# Editing a minibinder against a Pseudomonas type III secretion effector

The target is a type III secretion effector protein from Pseudomonas, possibly a single domain of it.

Target sequence: MLDNFKVFNDPKNPSYITPQGLKTKAESPLTGHPHKDQDTRLAREIMKRPDLLKALDRDGRTGGLDAQLTRQNIYDVIRSDNPLKFKDDEQLAKDMLKNFNQLKGSFWSKDIKFADLDAKAQRPLTGDTYRDQLTQLAREVSNRSNLLQQMDNTAGPDYDGRINKKALKKLSR

Starting binder sequence: SELLEDAINDLSGFLDEIAEIVFPDDKKKRAEAFEIAQLVFNLDDEAEENGMSDREVIRRAVKLSRRFFEFVREYLRENQ

In silico complex, binder last:
Amino acid sequence: MLDNFKVFNDPKNPSYITPQGLKTKAESPLTGHPHKDQDTRLAREIMKRPDLLKALDRDGRTGGLDAQLTRQNIYDVIRSDNPLKFKDDEQLAKDMLKNFNQLKGSFWSKDIKFADLDAKAQRPLTGDTYRDQLTQLAREVSNRSNLLQQMDNTAGPDYDGRINKKALKKLSR
Amino acid sequence: SELLEDAINDLSGFLDEIAEIVFPDDKKKRAEAFEIAQLVFNLDDEAEENGMSDREVIRRAVKLSRRFFEFVREYLRENQ
């Protein structure tokens, strides 16, 4: 996709590919021309995987879905080894609930602080599957500033950089 | 009640911390211990769904805590 981006990009907006453009390409009949048919098959495979399509749409800083598959988004997906890139915000909120006590800076704390997530996101991967999963969860959530804002604000009117159990329950539904 | 909900959350955190201490390298046993602690963490949802009284919640939390410590005790005996 990245190597032949111009095959799929929007003619009016060449900086990105749209899901509608991919759908139209995927619905095109095979022509017998090897390169054109390869592009059609690629579009068909992406349309079969809504998690992949959303990962390619998702902004790498905000986590926002705007139906604009940019070169940067595609590059970020190819480069990333974090399997959580395919999860939506609801699924990430469920993962945070499941790991709530481990994501806190102290087991006596009521909330996960943004600083706690940042500290865990900065940890190197160690090969311990459990610890590395927490690191990668913190990393992926930190790349979704829209989700972080929703977590902080959902339980109350003030943004205080804290995530409580109630906010995660609301977002995981 | 809010006080009971806070106590349940603290208990689940304590159990999770113990599981990390006891099972630093045994990820299968650590996961089993985490599952018990997770049942404690979810008691507020269970109580809301089933209309459980505070007394029933406390009784359930005590039973889950006993199950957790029996699991830890058995592991420590087997690995001596």
């Amino acid at each position: 996709m990245l190597d032949n981006f111009k095959v799929f990009n929007d003619p009016k907006n060449p900086s990105y590919i749209t899901p509608q453009g991919l759908k139209t390409k995927a619905e095109s009949p095979l022509t017998g021309h090897p390169h054109k048919d390869q592009d059609t098959r690629l579009a068909r495979e992406i349309m079969k995987r809504p998690d992949l399509l959303k990962a390619l749409d998702r902004d790498g800083r905000t986590g926002g879905l705007d139906a604009q598959l940019t070169r940067q988004n595609i590059y970020d997906v190819i480069r990333s080894d974090n399997p959580l890139k395919f999860k939506d915000d609801e699924q990430l909120a469920k993962d945070m609930l499941k790991n709530f006590n481990q994501l806190k800076g102290s087991f006596w704390s009521k909330d996960i602080k943004f600083a706690d997530l940042d500290a865990k996101a900065q940890r190197p991967l160690t090969g311990d599957t459990y610890r590395d999963q927490l690191t990668q969860l913190a990393r992926e959530v930190s790349n979704r500033s829209n989700l972080l804002q929703q977590m902080d604000n959902t339980a109350g009117p003030d943004y205080d950089g804290r995530i409580n159990k109630k906010a995660l329950k609301k977002l995981s539904r | 009640s809010e006080l009971l909900e806070d106590a349940i959350n603290d208990l689940s955190g304590f159990l999770d911390e113990i599981a990390e201490i006891v099972f630093p390298d045994d990820k299968k046993k650590r996961a089993e211990a985490f599952e018990i602690a997770q049942l404690v963490f979810n008691l507020d949802d269970e109580a809301e769904e089933n209309g459980m009284s505070d007394r029933e919640v406390i009784r359930r939390a005590v039973k889950l805590s006993r199950r957790f410590f029996e699991f830890v005790r058995e592991y420590l005996r087997e690995n001596q």

Nothing here comes from a binding experiment: every structure and every outcome is a computed prediction.

## Round 1: p.Gly13Leu

In the starting design, which serves as the first reference, binder Gly13 in helix 1 only grazes target Asn101 and Phe107. Would p.Gly13Leu disrupt binding to the target?

Result: Yes, predicted binding is severely disrupted, and Gly13 stays. The variant cannot be placed reliably on the target. Glycine probably lets the helix approach closely, leaving no room for a leucine side chain.

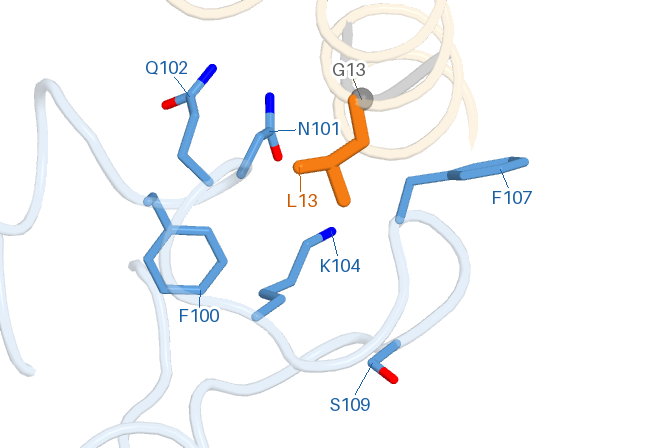
The p.Gly13Leu variant laid onto the reference pose, with the old residue gray, the new one orange, and target Phe100, Asn101, Gln102, Lys104, Phe107 and Ser109 blue. In every panel, a dashed line is a polar contact in that particular model; the description keeps to bonds found in a majority of the models.

## Round 2: p.Asp44Trp

Binder Asp44, in helix 2, forms salt bridges with target Lys165 and Lys169. Does p.Asp44Trp improve binding to the target?

Result: No, it makes predicted binding worse and is dropped. No dependable bound arrangement emerges. Tryptophan removes the negative charge facing the lysines, a likely cost, and its bulk may also be hard to accommodate.

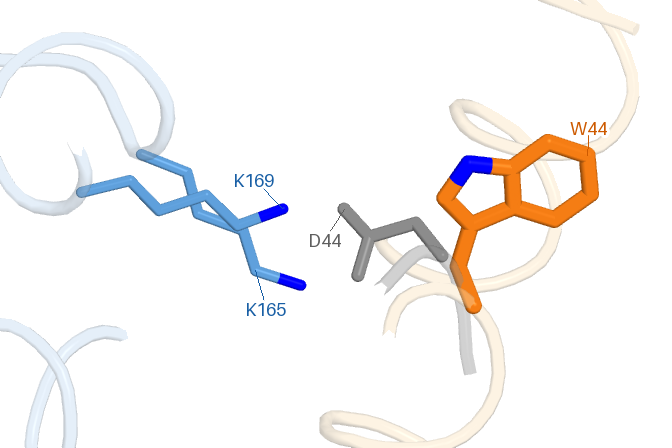
The p.Asp44Trp edit beside target Lys165 and Lys169.

## Round 3: p.Asp16Thr

Binder Asp16, in helix 1, hydrogen-bonds to target Asn101 and Gln102 and rests against that asparagine. Does the p.Asp16Thr variant retain, exceed or fall short of the reference's binding?

Result: It is predicted to exceed it and becomes the reference. Thr16 keeps the hydrogen bond to Asn101 and packs against both target residues, while binder Glu17 eases off target Phe107. A short, uncharged side chain offering a hydroxyl and a methyl group seems to suit these neutral amides.

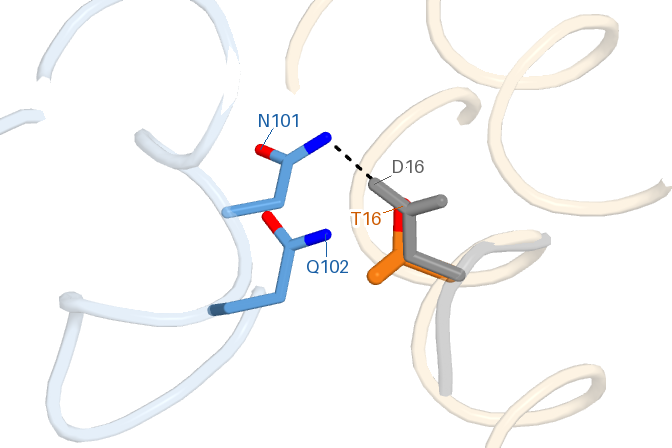
The p.Asp16Thr edit with target Asn101 and Gln102.

## Round 4: p.Asp44Ser

Binder Asp44 still pairs with target Lys165 and Lys169. How does p.Asp44Ser alter the interaction between binder and target?

Result: The modelled interaction is diminished, so Asp44 remains. Ser44 makes no lasting target contact, although binder Asp45 now leans on target Lys169. Since small serine and large tryptophan both do worse, lost charge is the likeliest shared cause.

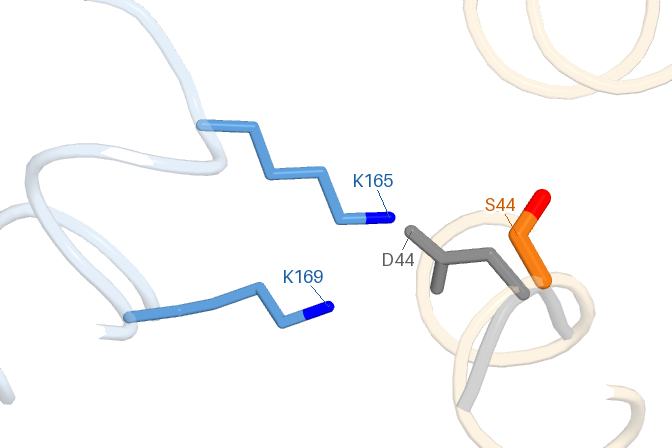
The p.Asp44Ser edit near target Lys165 and Lys169.

## Round 5: p.Pro24Glu

Binder Pro24 lies in a loop and has no consistent contact with the target. Would p.Pro24Glu disrupt binding?

Result: No, predicted binding looks undisturbed, and the reference is unchanged. Glu24 also stays clear of the target, which probably explains why the added charge and flexibility matter little.

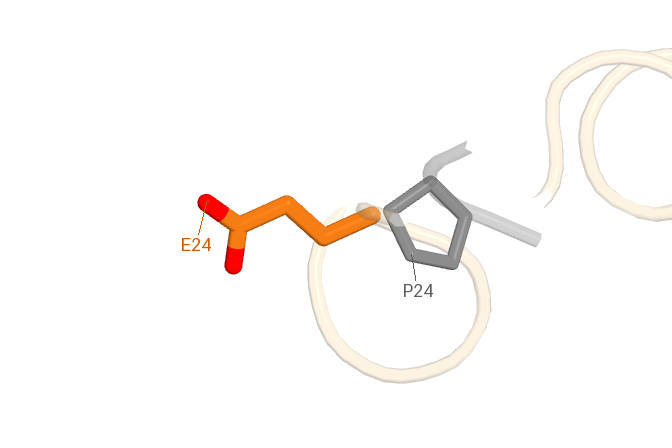
The p.Pro24Glu edit, with no target residue close enough to draw.

## Round 6: p.Phe41Leu

Binder Phe41, in helix 2, nestles against target Leu97, Phe100 and Lys165, with a backbone hydrogen bond to that lysine. Does p.Phe41Leu improve binding?

Result: No, it makes computed binding far worse, and Phe41 is kept. Leu41 preserves the Phe100 and Lys165 contacts but no longer reaches Leu97. Elsewhere, binder Asn9 loses its hydrogen bond to target Lys165, while binder Glu17 and Phe34 gain packing against target Phe107 and Gln102, respectively. Leucine is apparently too small to cover the surface that the aromatic ring spans.

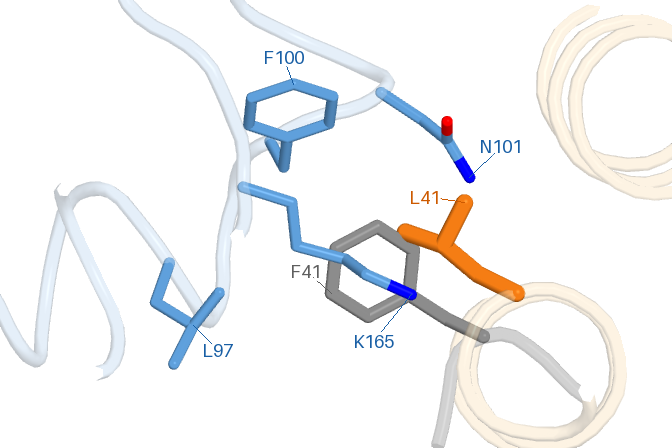
The p.Phe41Leu edit among target Leu97, Phe100, Asn101 and Lys165.

## Round 7: p.Asp6Asn and p.Ser12Arg

In helix 1, binder Asp6 forms a salt bridge with target Lys110, and binder Ser12 hydrogen-bonds to target Asn101 through both backbone and side chain. Does a variant with p.Asp6Asn and p.Ser12Arg retain, exceed or fall short of the reference's binding?

Result: It is predicted to fall far short, and neither edit is kept. Its placement on the target is uncertain. Asparagine gives up a charge, and arginine may crowd a site that fits serine, but this round cannot separate the effects.

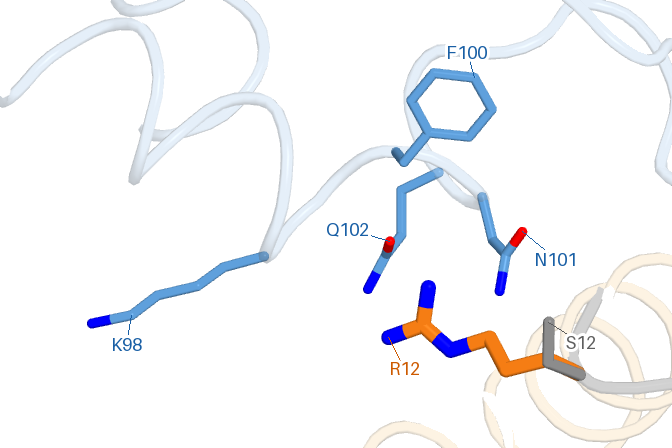
The p.Ser12Arg edit, laid onto the reference pose, with target Lys98, Phe100, Asn101 and Gln102.

## Round 8: p.Asp6Trp

Binder Asp6, the salt-bridge partner of target Lys110, now changes alone. How does p.Asp6Trp alter the interaction?

Result: Its predicted strength is essentially unaltered, and Asp6 stays. Trp6 lies against Lys110, perhaps replacing charge attraction with packing. Binder Asn9 trades its hydrogen bond to target Lys165 for one to the backbone of target Ser109, and also touches Lys110. The salt bridge looks dispensable, which points to binder Arg12 as the problem in round 7 without proving it.

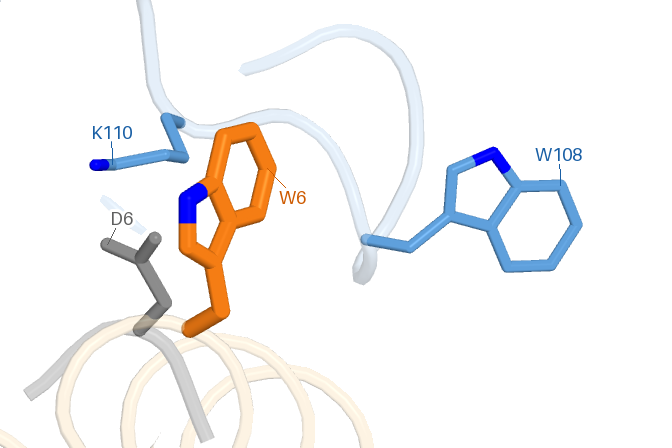
The p.Asp6Trp edit beside target Trp108 and Lys110.

## Round 9: p.Phe34Tyr

Binder Phe34, in helix 2, rests against target Tyr130. Would p.Phe34Tyr disrupt binding?

Result: No, modelled binding looks about the same, and the reference keeps Phe34. Tyr34 packs against target Gln102 and Tyr130 and hydrogen-bonds to the latter. Binder Lys27 meets target Asp128, while binder Arg30 slips off Tyr130. These gains and losses may cancel.

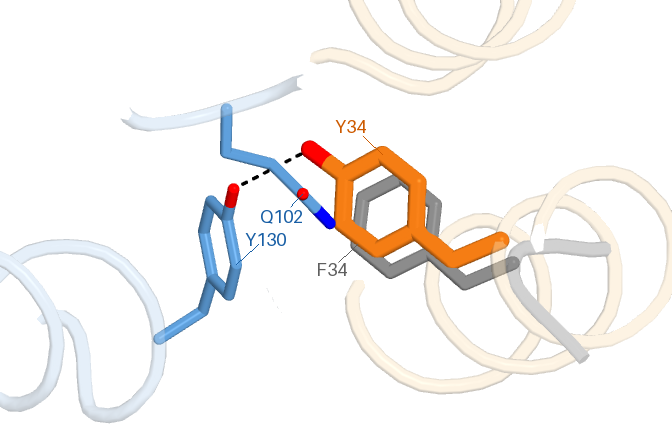
The p.Phe34Tyr edit with target Gln102 and Tyr130.

## Round 10: p.Asp10Ile and p.Glu17Met

In helix 1, binder Asp10 only brushes target loop residues Phe107 and Trp108, and binder Glu17 scarcely reaches Phe107. Do p.Asp10Ile and p.Glu17Met together improve binding?

Result: Yes, predicted binding improves, and both edits enter the reference. Ile10 packs against Phe107 and Trp108, and Met17 against Phe107. Nonpolar side chains probably suit these aromatic rings better than carboxylates, which prefer water. Neither edit can be credited individually.

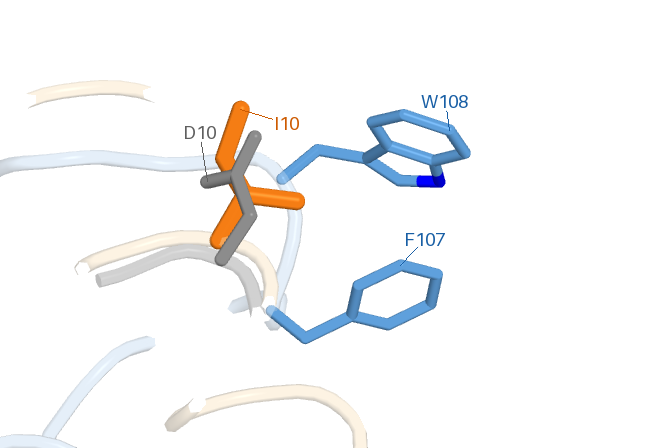
The p.Asp10Ile edit next to target Phe107 and Trp108.

## Round 11: p.Phe71His

Binder Phe71, in helix 3, makes no persistent target contact. Does the p.Phe71His variant retain, exceed or fall short of the reference's binding?

Result: It is expected to retain it, and the edit is not carried forward. His71 does not engage the target either, though binder Asp6 gains packing against target Lys110. The edited position seems to lie outside the interface.

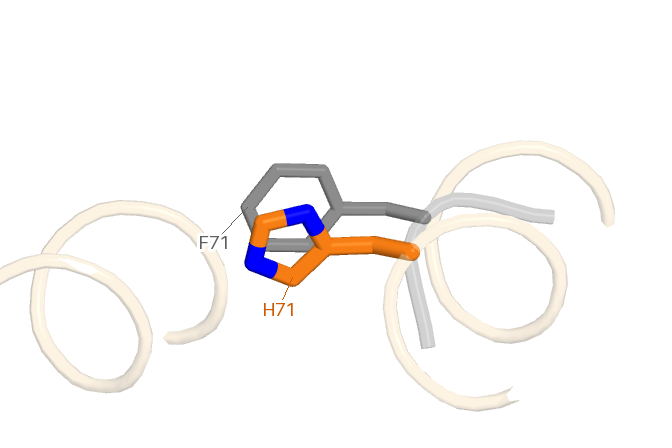
The p.Phe71His edit, with no target residue near enough to show.

## Round 12: p.Arg30Lys

Binder Arg30, in helix 2, lies against target Tyr130. How does p.Arg30Lys alter the interaction?

Result: It leaves computed binding about the same, so Arg30 remains. Lys30 only skims Tyr130, while binder Lys27 gains a salt bridge with target Asp128. Either that bridge compensates or the arginine's packing contributes little.

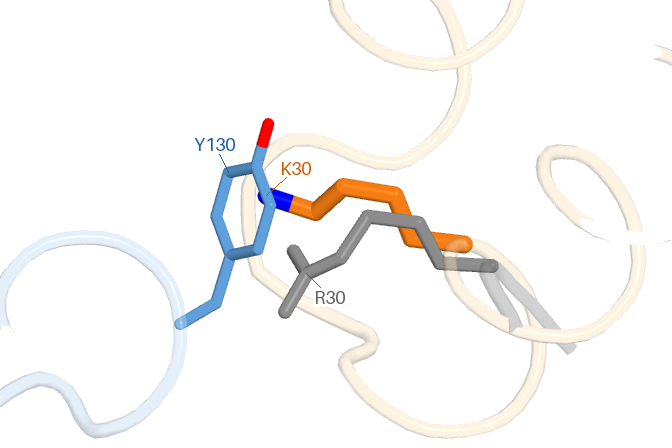
The p.Arg30Lys edit near target Tyr130.

## Round 13: p.Thr16Gln

Binder Thr16 sits against target Asn101 and Gln102 and hydrogen-bonds to the asparagine. Would p.Thr16Gln disrupt binding?

Result: Yes, predicted binding is badly disrupted, and Thr16 stays. Gln16 still touches both residues but hydrogen-bonds to target Tyr130 instead of Asn101. The longer, more flexible side chain may fit poorly, though the contacts alone do not explain so large a loss.

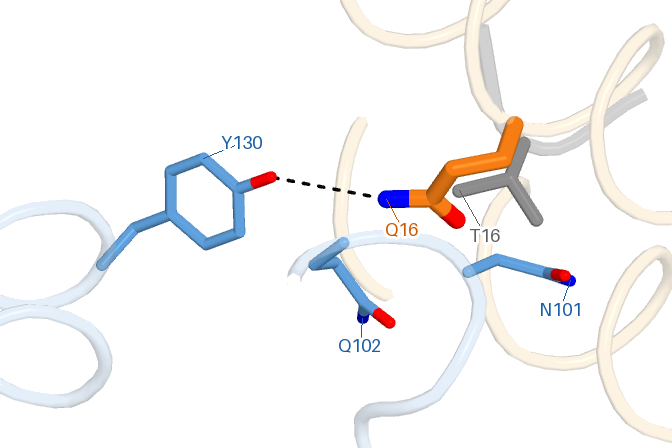
The p.Thr16Gln edit among target Asn101, Gln102 and Tyr130.

## Round 14: p.Asn9Ile

In the current reference, binder Asn9 in helix 1 has a backbone hydrogen bond to target Lys104. Does p.Asn9Ile improve binding?

Result: Yes, modelled binding improves, and this variant becomes the reference. Ile9 packs against target Lys110 and Lys165, probably using the hydrocarbon stretches of their side chains. Binder Thr16 loses its hydrogen bond to target Asn101, suggesting that threonine's advantage owes more to shape than to that bond.

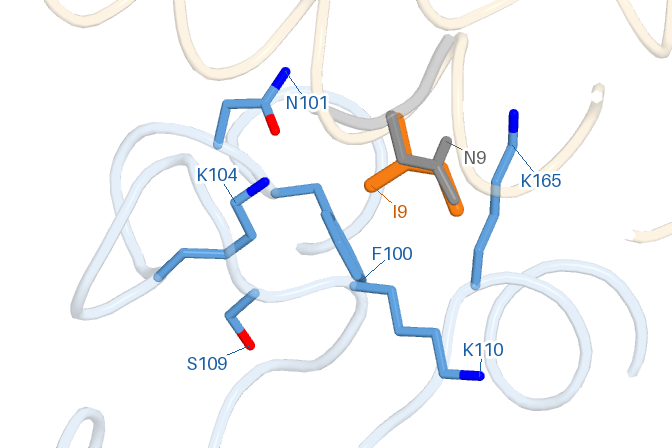
The p.Asn9Ile edit with target Phe100, Asn101, Lys104, Ser109, Lys110 and Lys165.

## Round 15: p.Ile10Leu and p.Asp44Asn

Binder Ile10 rests on target Phe107 and Trp108, and binder Asp44 forms salt bridges with target Lys165 and Lys169. Does a variant with p.Ile10Leu and p.Asp44Asn retain, exceed or fall short of the reference's binding?

Result: It is predicted to fall short, and both edits are dropped. Leu10 leaves Phe107 and contacts target Trp108, Ser109 and Lys110. Asn44 hardly reaches Lys165, although binder Asp45 and Glu48 gain salt bridges to target Lys165 and Lys169, respectively. A cost from the lost charge would agree with rounds 2 and 4, but the leucine may contribute too.

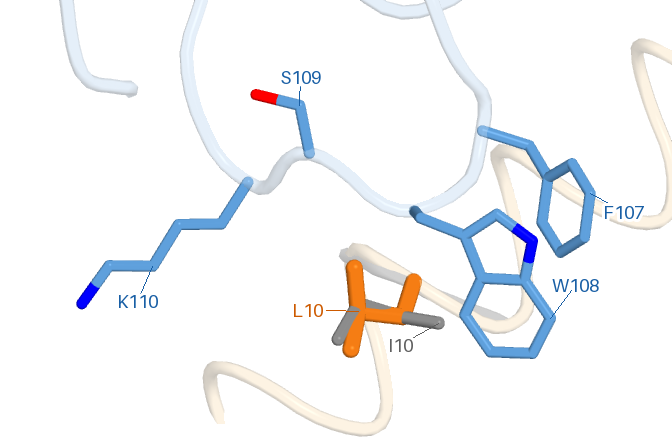
The p.Ile10Leu edit beside target Phe107, Trp108, Ser109 and Lys110.

## What does this target want from a binder?

The best design overall comes from round 14 and carries p.Asn9Ile, p.Asp10Ile, p.Asp16Thr and p.Glu17Met. It is predicted to bind far better than the starting design, with a confidently modelled interface.

Final binder sequence: SELLEDAIIILSGFLTMIAEIVFPDDKKKRAEAFEIAQLVFNLDDEAEENGMSDREVIRRAVKLSRRFFEFVREYLRENQ

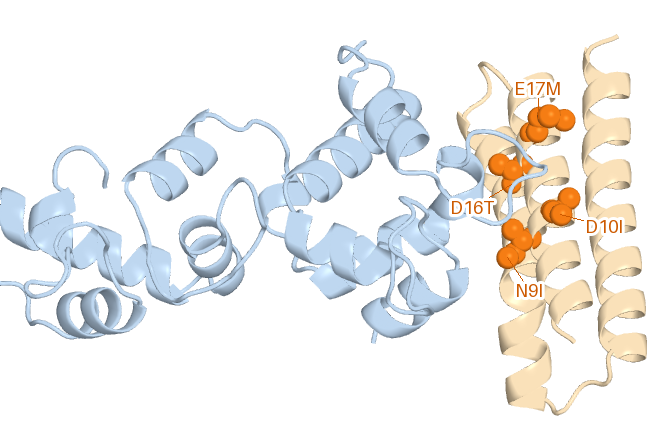
The whole final complex, with the target pale blue, the binder pale orange, and side chains that differ from the start as orange spheres.

On binder helix 1, the predictions favor nonpolar side chains: Ile9 against target Lys110 and Lys165, and Ile10 and Met17, introduced together, against the target's Phe107 and Trp108 loop. Near target Asn101 they favor compact binder residues, namely Gly13, Thr16 and probably Ser12.

On binder helix 2, they favor aromatic Phe41 across target Leu97, Phe100 and Lys165, and negatively charged Asp44 facing target Lys165 and Lys169. Binder positions 6, 24, 30, 34 and 71 tolerate the single edits tried, without clear benefit.

The predictions argue against adding bulk at binder position 13, lengthening the side chain at 16 or probably 12, replacing the ring at 41 with a smaller group, and removing the charge at 44.